Recognition of a mixed polar and hydrophobic surface on a HAD-superfamily hydrolase

A surface that mixes hydrocarbon with acidic and polar groups asks two things of a binder: to cover the greasy parts closely, and to compensate any polar group that loses its water in the process. The site considered here, on a Bacillaceae hydrolase of the HAD superfamily (subfamily IA, variant 3), posed this problem with leucines and a cysteine set among carboxylates, hydroxyls and an amide. All structures and outcomes described were computed, and none was tested by experiment.

The target sequence was: MEVTIGSESYQAEGLLFDKDGTIIDFYSLWGQWGHDIIQDIYKKLNQDIYFHPHQMSQFIGLDIPGNTWDPKGPLAISGTNELMTILTLYLYQKQIPWNDAYTYVTDSFEKINANLNWSDFIKPIEGIQEFMKHAHQSGLKIAVVTSDSTSEANKHLDILGLKQYIDCVIGHDLVERGKPFHDMADLACCELGIDNQQALMFGDSNSDMQLVKNADMKAGIGVSAQKNSTHLEDANLIIQNYRNCYI

The starting design, a helical minibinder of 71 residues, was: SDEDRDFLRRAEEIAEFLRSDEAKSPEGREEARRSIGELLRAGLTDEQYAIIAALYRQWRQVMREAAAAEQ

Here is the predicted structure of the unmutated complex.
Amino acid sequence: MEVTIGSESYQAEGLLFDKDGTIIDFYSLWGQWGHDIIQDIYKKLNQDIYFHPHQMSQFIGLDIPGNTWDPKGPLAISGTNELMTILTLYLYQKQIPWNDAYTYVTDSFEKINANLNWSDFIKPIEGIQEFMKHAHQSGLKIAVVTSDSTSEANKHLDILGLKQYIDCVIGHDLVERGKPFHDMADLACCELGIDNQQALMFGDSNSDMQLVKNADMKAGIGVSAQKNSTHLEDANLIIQNYRNCYI
Amino acid sequence: SDEDRDFLRRAEEIAEFLRSDEAKSPEGREEARRSIGELLRAGLTDEQYAIIAALYRQWRQVMREAAAAEQ
Repeated sequence: MEVTIGSESYQAEGLLFDKDGTIIDFYSLWGQWGHDIIQDIYKKLNQDIYFHPHQMSQFIGLDIPGNTWDPKGPLAISGTNELMTILTLYLYQKQIPWNDAYTYVTDSFEKINANLNWSDFIKPIEGIQEFMKHAHQSGLKIAVVTSDSTSEANKHLDILGLKQYIDCVIGHDLVERGKPFHDMADLACCELGIDNQQALMFGDSNSDMQLVKNADMKAGIGVSAQKNSTHLEDANLIIQNYRNCYI
Repeated sequence: SDEDRDFLRRAEEIAEFLRSDEAKSPEGREEARRSIGELLRAGLTDEQYAIIAALYRQWRQVMREAAAAEQ
């Protein structure tokens, strides 16, 4: 089938999507989450130190005034434990003893996470619902391949109402090796009943584009809601949203 | 539930098939993969997703053994 993506067209039988930053707006989920954590830490420390929330957020690659993030930075790439350590180090450098700094940081992570409502944070990237709907109606096979667990990914996709269009969801728990290894794409394409060379991959990270190469897929479509897309230089094409994607 | 009991029965049948000589053939390996994929759907519990992950690990082991034998 011919799939039009911006100014380009591809012959494909399947579409593979990353989840975070590709289907789900990254900032609305992880940017806002990071912002809320830093603001909670700031409230706890309001008068005790010379504290700059903007400096603290930049240590994890988050630009709060700009509502942007560094796609190569810790917020986008690292796990929660690494983020806690980075923020603890920032407070330590501000003369807070390590044990106290760690407690301030971990308490704020626990507080924000305990009050987390996925519906408040999970927003679709513009045009994704219509694009998946039309692709599904046209007979294209659709898979999600994500570094998240299969269970969590399904919960997020349910919130967006996208599960009805998706033929399979492959989380990190279903394969031996995650991205950029070929394992996820191989399993997804097998489950879709297509060859890897009949599949387009949509992703917002360099590991997604490397997956395309390692699995010998048709093409990699980089998705970057921000103007900075230097992390996606291996993509065949880069889009900011799905408004000009159709079958 | 009846659906959960059916899931477990089907998962046990797939695991048993993967241990059989029939699963060693290319056709058997593909049938096992397809059967696992039929269990994989929305609305599963965390325990059921863990069972599916285990079935794919078992299937991958059969695939690795078949690849080694073909050398």

From the binder's second helix, Arg33 lay against the target's Cys190 and formed a salt bridge with Glu191, while Leu40 touched the target's Leu174. From the third helix, Asp46 hydrogen-bonded to the target's Ser151, Tyr49 covered Thr150, Ser151 and Asn154, and Tyr56 met Leu174, Leu187 and Glu191. Farther along, the binder's Arg60 and Arg64 reached the target's loop around Glu176. Each trial made one or two swaps in the binder and was compared with the parent sequence, meaning the best design up to that point.

The first trial, Leu40Gln/Ala53Met, was predicted to weaken binding greatly. In the parent sequence, Leu40 had rested on the target's Leu174, and Ala53 had only grazed Asp173 and Leu174. The variant could not be placed on the target with confidence, so its contacts were unknown. An amide may have been a poor partner for leucine, or methionine may have been too long for the space, but the two effects could not be separated. Neither swap was kept.

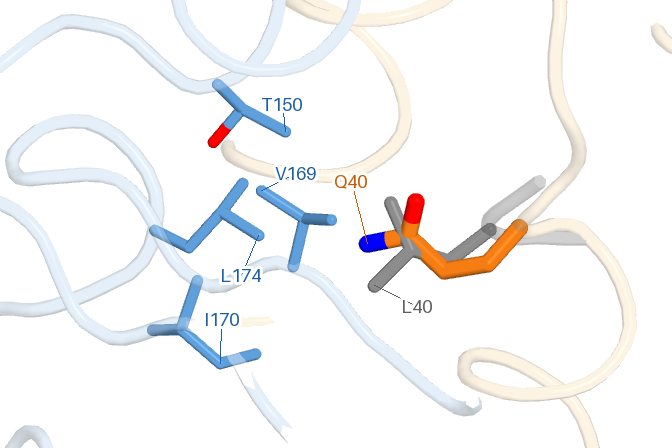
Leu40Gln, overlaid on the parent's pose near the target's Thr150, Val169, Ile170 and Leu174, with the old side chain gray, the new one orange and target residues blue. Here and below, any dashes link polar atoms that lie close in one sampled model; the text follows the consensus of the predictions, so the two can differ.

With Arg33Tyr/Gly37His, computed binding went down sharply. Arg33 had supplied the salt bridge to the target's Glu191, and Gly37 had sat at the margin of that same glutamate. No reliable bound arrangement emerged. The pair removed a positive charge and put a ring where there had been no side chain, and either change could have been responsible. The parent sequence stood.

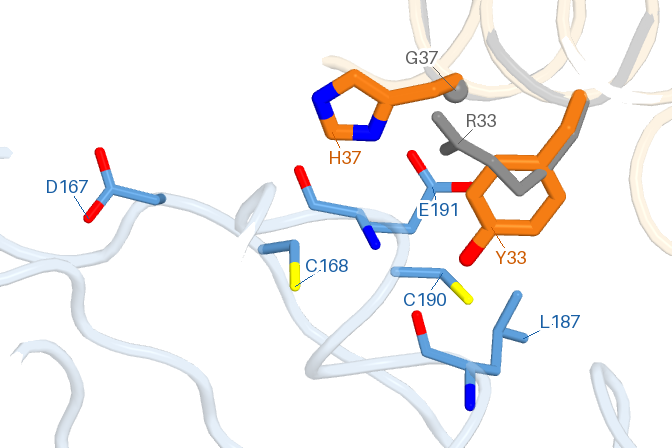
Arg33Tyr/Gly37His, overlaid on the parent's pose beside the target's Leu187, Cys190 and Glu191.

Asp4Gln was predicted to boost binding. This position, in the binder's first helix, made no lasting contact with the target as either residue, so the contacts did not explain the gain. Removing a negative charge might have helped indirectly against an acidic site, but that was conjecture. Gln4 was carried forward.

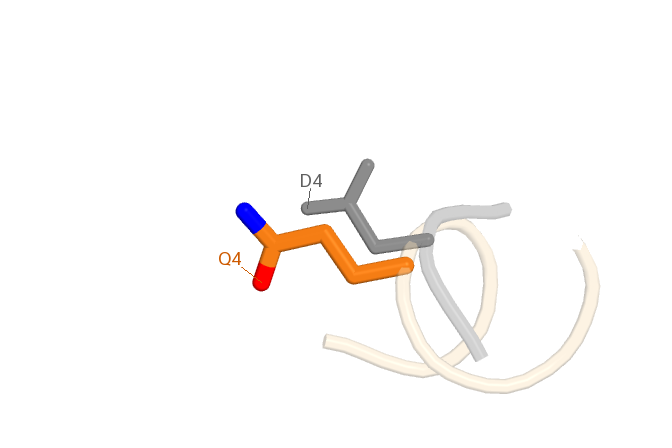
Asp4Gln, with no target residue near enough to be drawn.

Arg33Lys was predicted to diminish binding severely. Arginine had both leaned on the target's Cys190 and paired with Glu191, whereas the lysine variant had no dependable pose. Since lysine is also positive, charge alone appeared insufficient. Arginine reaches farther, and its flat guanidinium group can lie against a neighbor while donating hydrogen bonds to a carboxylate. Arg33 was retained.

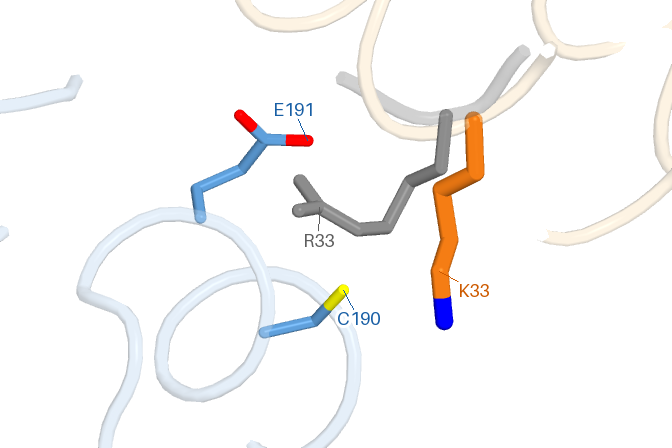
Arg33Lys beside the target's Cys190 and Glu191.

Computed binding went up markedly with Tyr49Phe/Ala53Gly. Tyr49, in the third helix, had lain on the target's Thr150 and Ser151 and hydrogen-bonded to Asn154. Phe49 gave up that bond, kept the other contacts and reached Leu174, while Gly53, like the alanine before it, only brushed Asp173 and Leu174.

The neighbors shifted too. The binder's Ile52 came onto the target's Leu174, Tyr56 left Leu174 and settled against Glu191, and Arg60 lost its contacts with the Leu174 backbone and Val175. The binder's Asp46 also moved close to the like charge of the target's Asp173. Trimming a hydroxyl and a methyl group plausibly let the helix reseat itself with better hydrophobic cover for Leu174, although neither swap could be credited alone. Both entered the parent sequence.

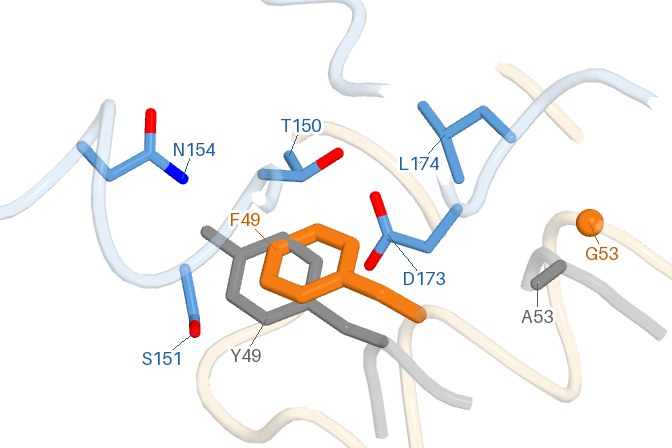
Tyr49Phe/Ala53Gly with the target's Thr150, Ser151, Asn154, Asp173 and Leu174.

Arg33His was predicted to weaken binding substantially. Histidine still touched the target's Cys190 and also lay against Glu191, but a hydrogen bond replaced the salt bridge, and the binder's Trp59 lost its contact with Cys190. A short, mostly neutral ring apparently could not stand in for a long, charged side chain, even with the same partners. The swap was discarded.

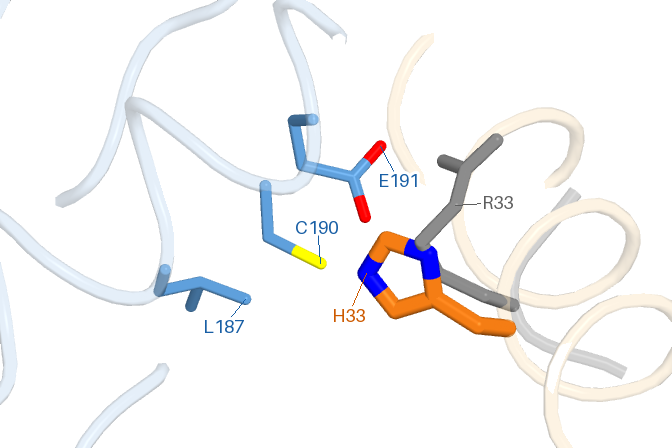
Arg33His near the target's Leu187, Cys190 and Glu191.

Under Trp59Ile, computed binding fell steeply. The indole of Trp59, in the third helix, had rested on the target's Cys190, and with isoleucine the position of the binder became uncertain. Both residues are hydrophobic, so the loss probably reflected reach and shape: a compact, branched side chain cannot offer sulfur the broad face of an aromatic ring. Trp59 stayed.

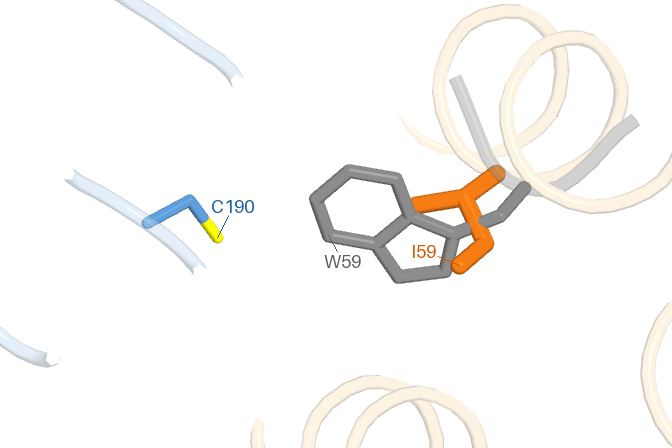
Trp59Ile, overlaid on the parent's pose next to the target's Cys190.

Tyr56His was predicted to diminish binding by a wide margin. Tyrosine had packed against the target's Leu187 and Glu191 and hydrogen-bonded to the latter. Histidine preserved the Leu187 contact and the hydrogen bond but no longer lay against the glutamate, and a new hydrogen bond from the binder's Arg33 to the Cys190 backbone did not make up the difference. The smaller, more polar ring seemed to fill this space less well, and it was not adopted.

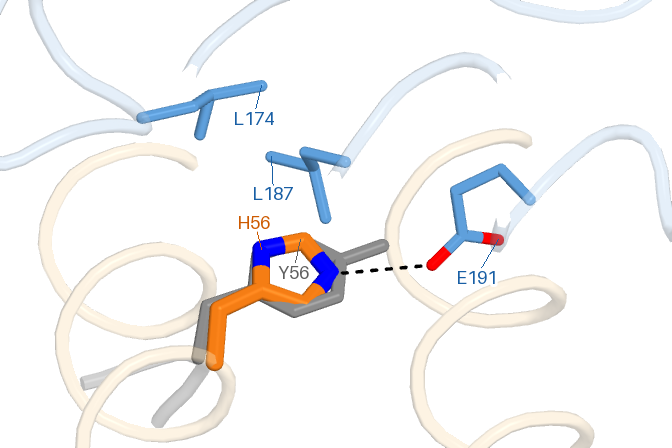
Tyr56His among the target's Leu174, Leu187 and Glu191.

A large drop in computed binding followed Arg33Trp. Where arginine had engaged the target's Cys190 and Glu191, tryptophan yielded no trustworthy complex. An indole offers surface and a hydrogen-bond donor, but it is rigid and uncharged. Together with the lysine and histidine results, this suggested that the position needed length, charge and guanidinium geometry at once. The parent sequence was unchanged.

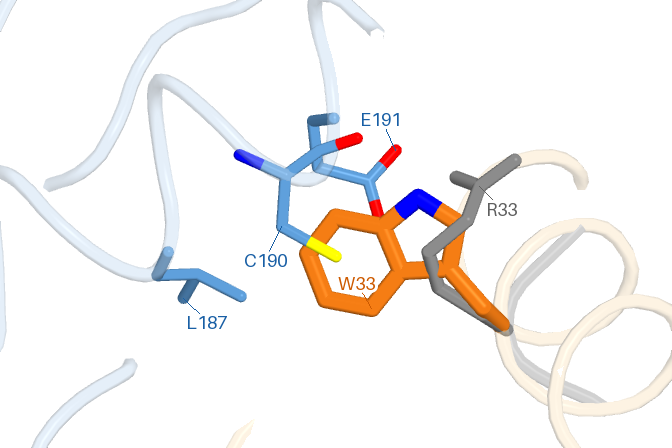
Arg33Trp, overlaid on the parent's pose by the target's Leu187, Cys190 and Glu191.

Phe49Asn was predicted to weaken binding drastically. The phenyl ring had spanned the target's Thr150, Ser151 and Leu174, and without it no convincing pose was found. Asparagine might seem a match for the nearby hydroxyls, but it is probably too small and too polar to cover the threonine methyl group and the leucine. Phe49 remained.

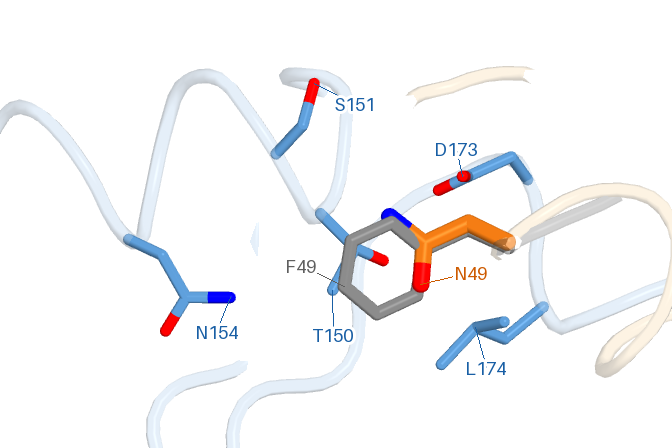
Phe49Asn facing the target's Thr150, Ser151, Asn154, Asp173 and Leu174.

For Phe49His, computed binding again went far down. Histidine held on to the target's Thr150 and Ser151 but lost the contact that phenylalanine had made with Leu174. A flat ring was therefore not enough in itself. Of the residues tried here, only phenylalanine was seen to reach that leucine, which suggested that a large, nonpolar ring suited the position best. The swap was set aside.

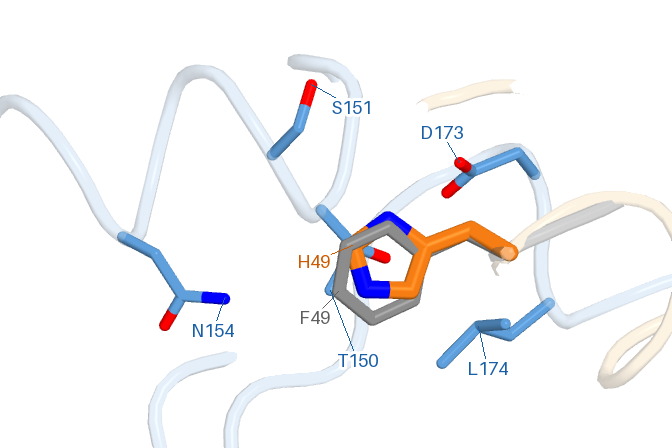
Phe49His facing the target's Thr150, Ser151, Asn154, Asp173 and Leu174.

Leu40Tyr/Arg57His was predicted to diminish binding heavily. Leu40 had touched the target's Leu174, and Arg57, in the third helix, had lain along Glu176; the variant gave no clear bound structure. Tyrosine may have crowded the leucine's place, or histidine may have served the acidic loop less well than arginine. As in the first trial, the change at position 40 had a companion, so its own cost was unknown. Both swaps were dropped.

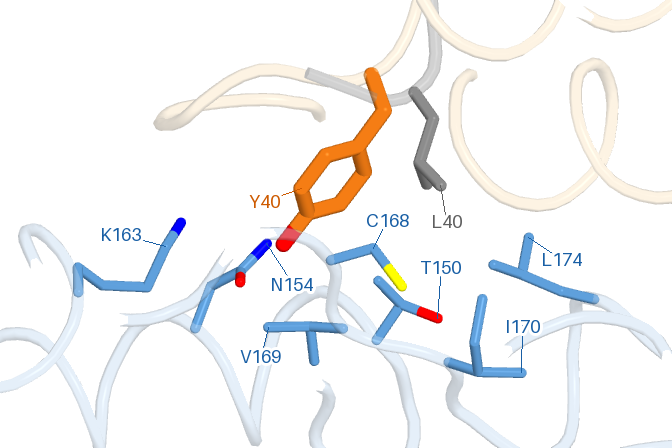
Leu40Tyr, overlaid on the parent's pose near the target's Thr150, Val169, Ile170 and Leu174.

With Ile52Leu, computed binding went down a long way. Ile52 had packed from the third helix onto the target's Leu174, but the leucine variant could not be reliably positioned. The two residues are isomers that differ in where the chain branches, so the result pointed to a close steric fit that hydrophobicity alone could not supply. Ile52 was kept.

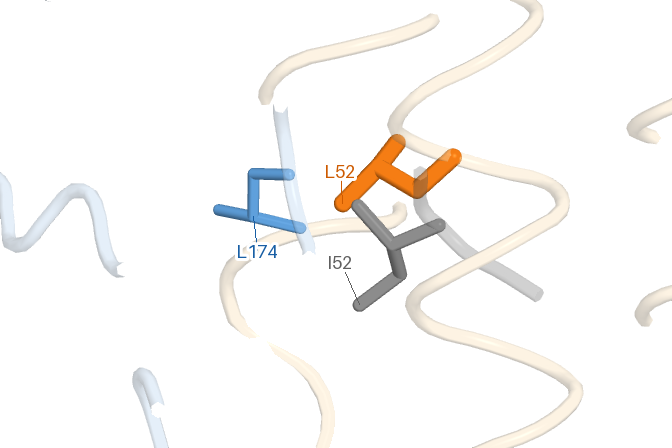
Ile52Leu next to the target's Leu174.

Arg60Ala was predicted to weaken binding considerably. Arg60 had no persistent target contact in the parent sequence, yet the alanine variant lacked a credible pose. Direct contacts did not account for this, though longer-range attraction to the acidic surface was one possibility. The arginine was left in place.

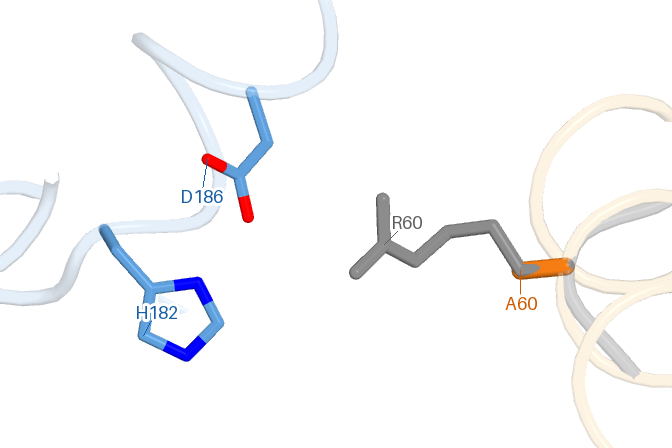
Arg60Ala, overlaid on the parent's pose with the target's His182 and Asp186.

Leu44Glu was predicted to strengthen binding. The residue sat in the binder's loop between the second and third helices and made only glancing contact with the target's Ser151, both before and after. The interface thus offered no explanation, although a loop position open to water might accommodate glutamate better than leucine. Glu44 joined the parent sequence.

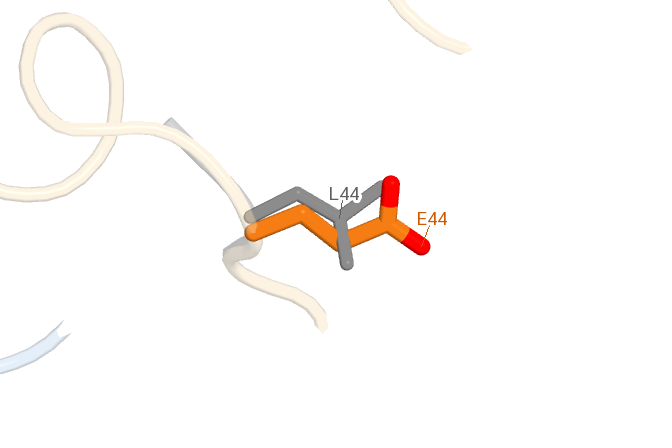
Leu44Glu, with no target residue close enough to appear.

Tyr56Leu sent computed binding sharply down. Leucine maintained the contact with the target's Leu187 but lost both the packing and the hydrogen bond to Glu191, and a new contact between the binder's Leu40 and Glu191 did not compensate. Histidine had kept the hydrogen bond and also fared poorly, so tyrosine's advantage probably lay in combining a broad ring with a polar tip. Tyr56 was retained.

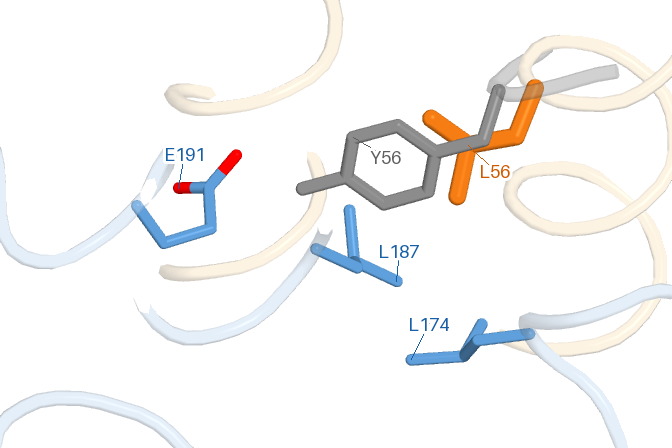
Tyr56Leu among the target's Leu174, Leu187 and Glu191.

The best design overall carried Asp4Gln/Leu44Glu/Tyr49Phe/Ala53Gly. It had a confidently modelled interface and was predicted to bind far more strongly than the starting design.

Its sequence was: SDEQRDFLRRAEEIAEFLRSDEAKSPEGREEARRSIGELLRAGETDEQFAIIGALYRQWRQVMREAAAAEQ

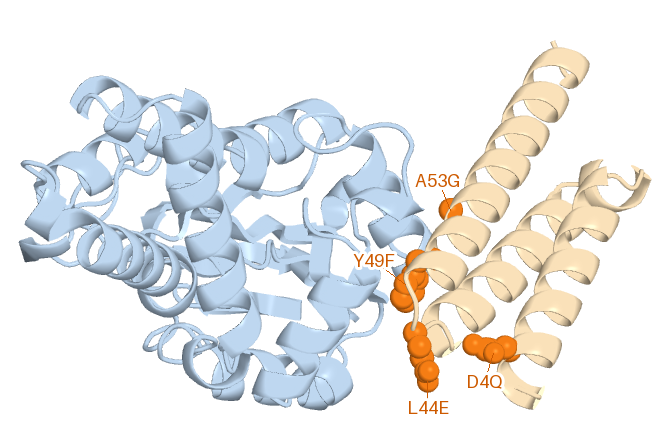
The whole final complex, with the target pale blue, the binder pale orange and the side chains that differ from the start shown as orange spheres.

For this target, the predictions favored closely fitted hydrophobic cover over Leu174, supplied by the binder's Leu40, Phe49 and Ile52, with glycine at position 53 accompanying the phenylalanine. At the target's Leu187, Cys190 and Glu191, they favored long or broad side chains: arginine at binder position 33 for the salt bridge, tyrosine at 56 for packing and hydrogen bonding together, and tryptophan at 59 against the cysteine. The binder's Asp46 held a hydrogen bond to the target's Ser151 but was never varied, and Arg60, Gln4 and Glu44 were preferred for reasons the contacts did not reveal. The changes to avoid, on the computed evidence, were smaller polar residues at position 49, smaller side chains at 56, 59 or 60, and even such seemingly conservative swaps as lysine for Arg33 or leucine for Ile52.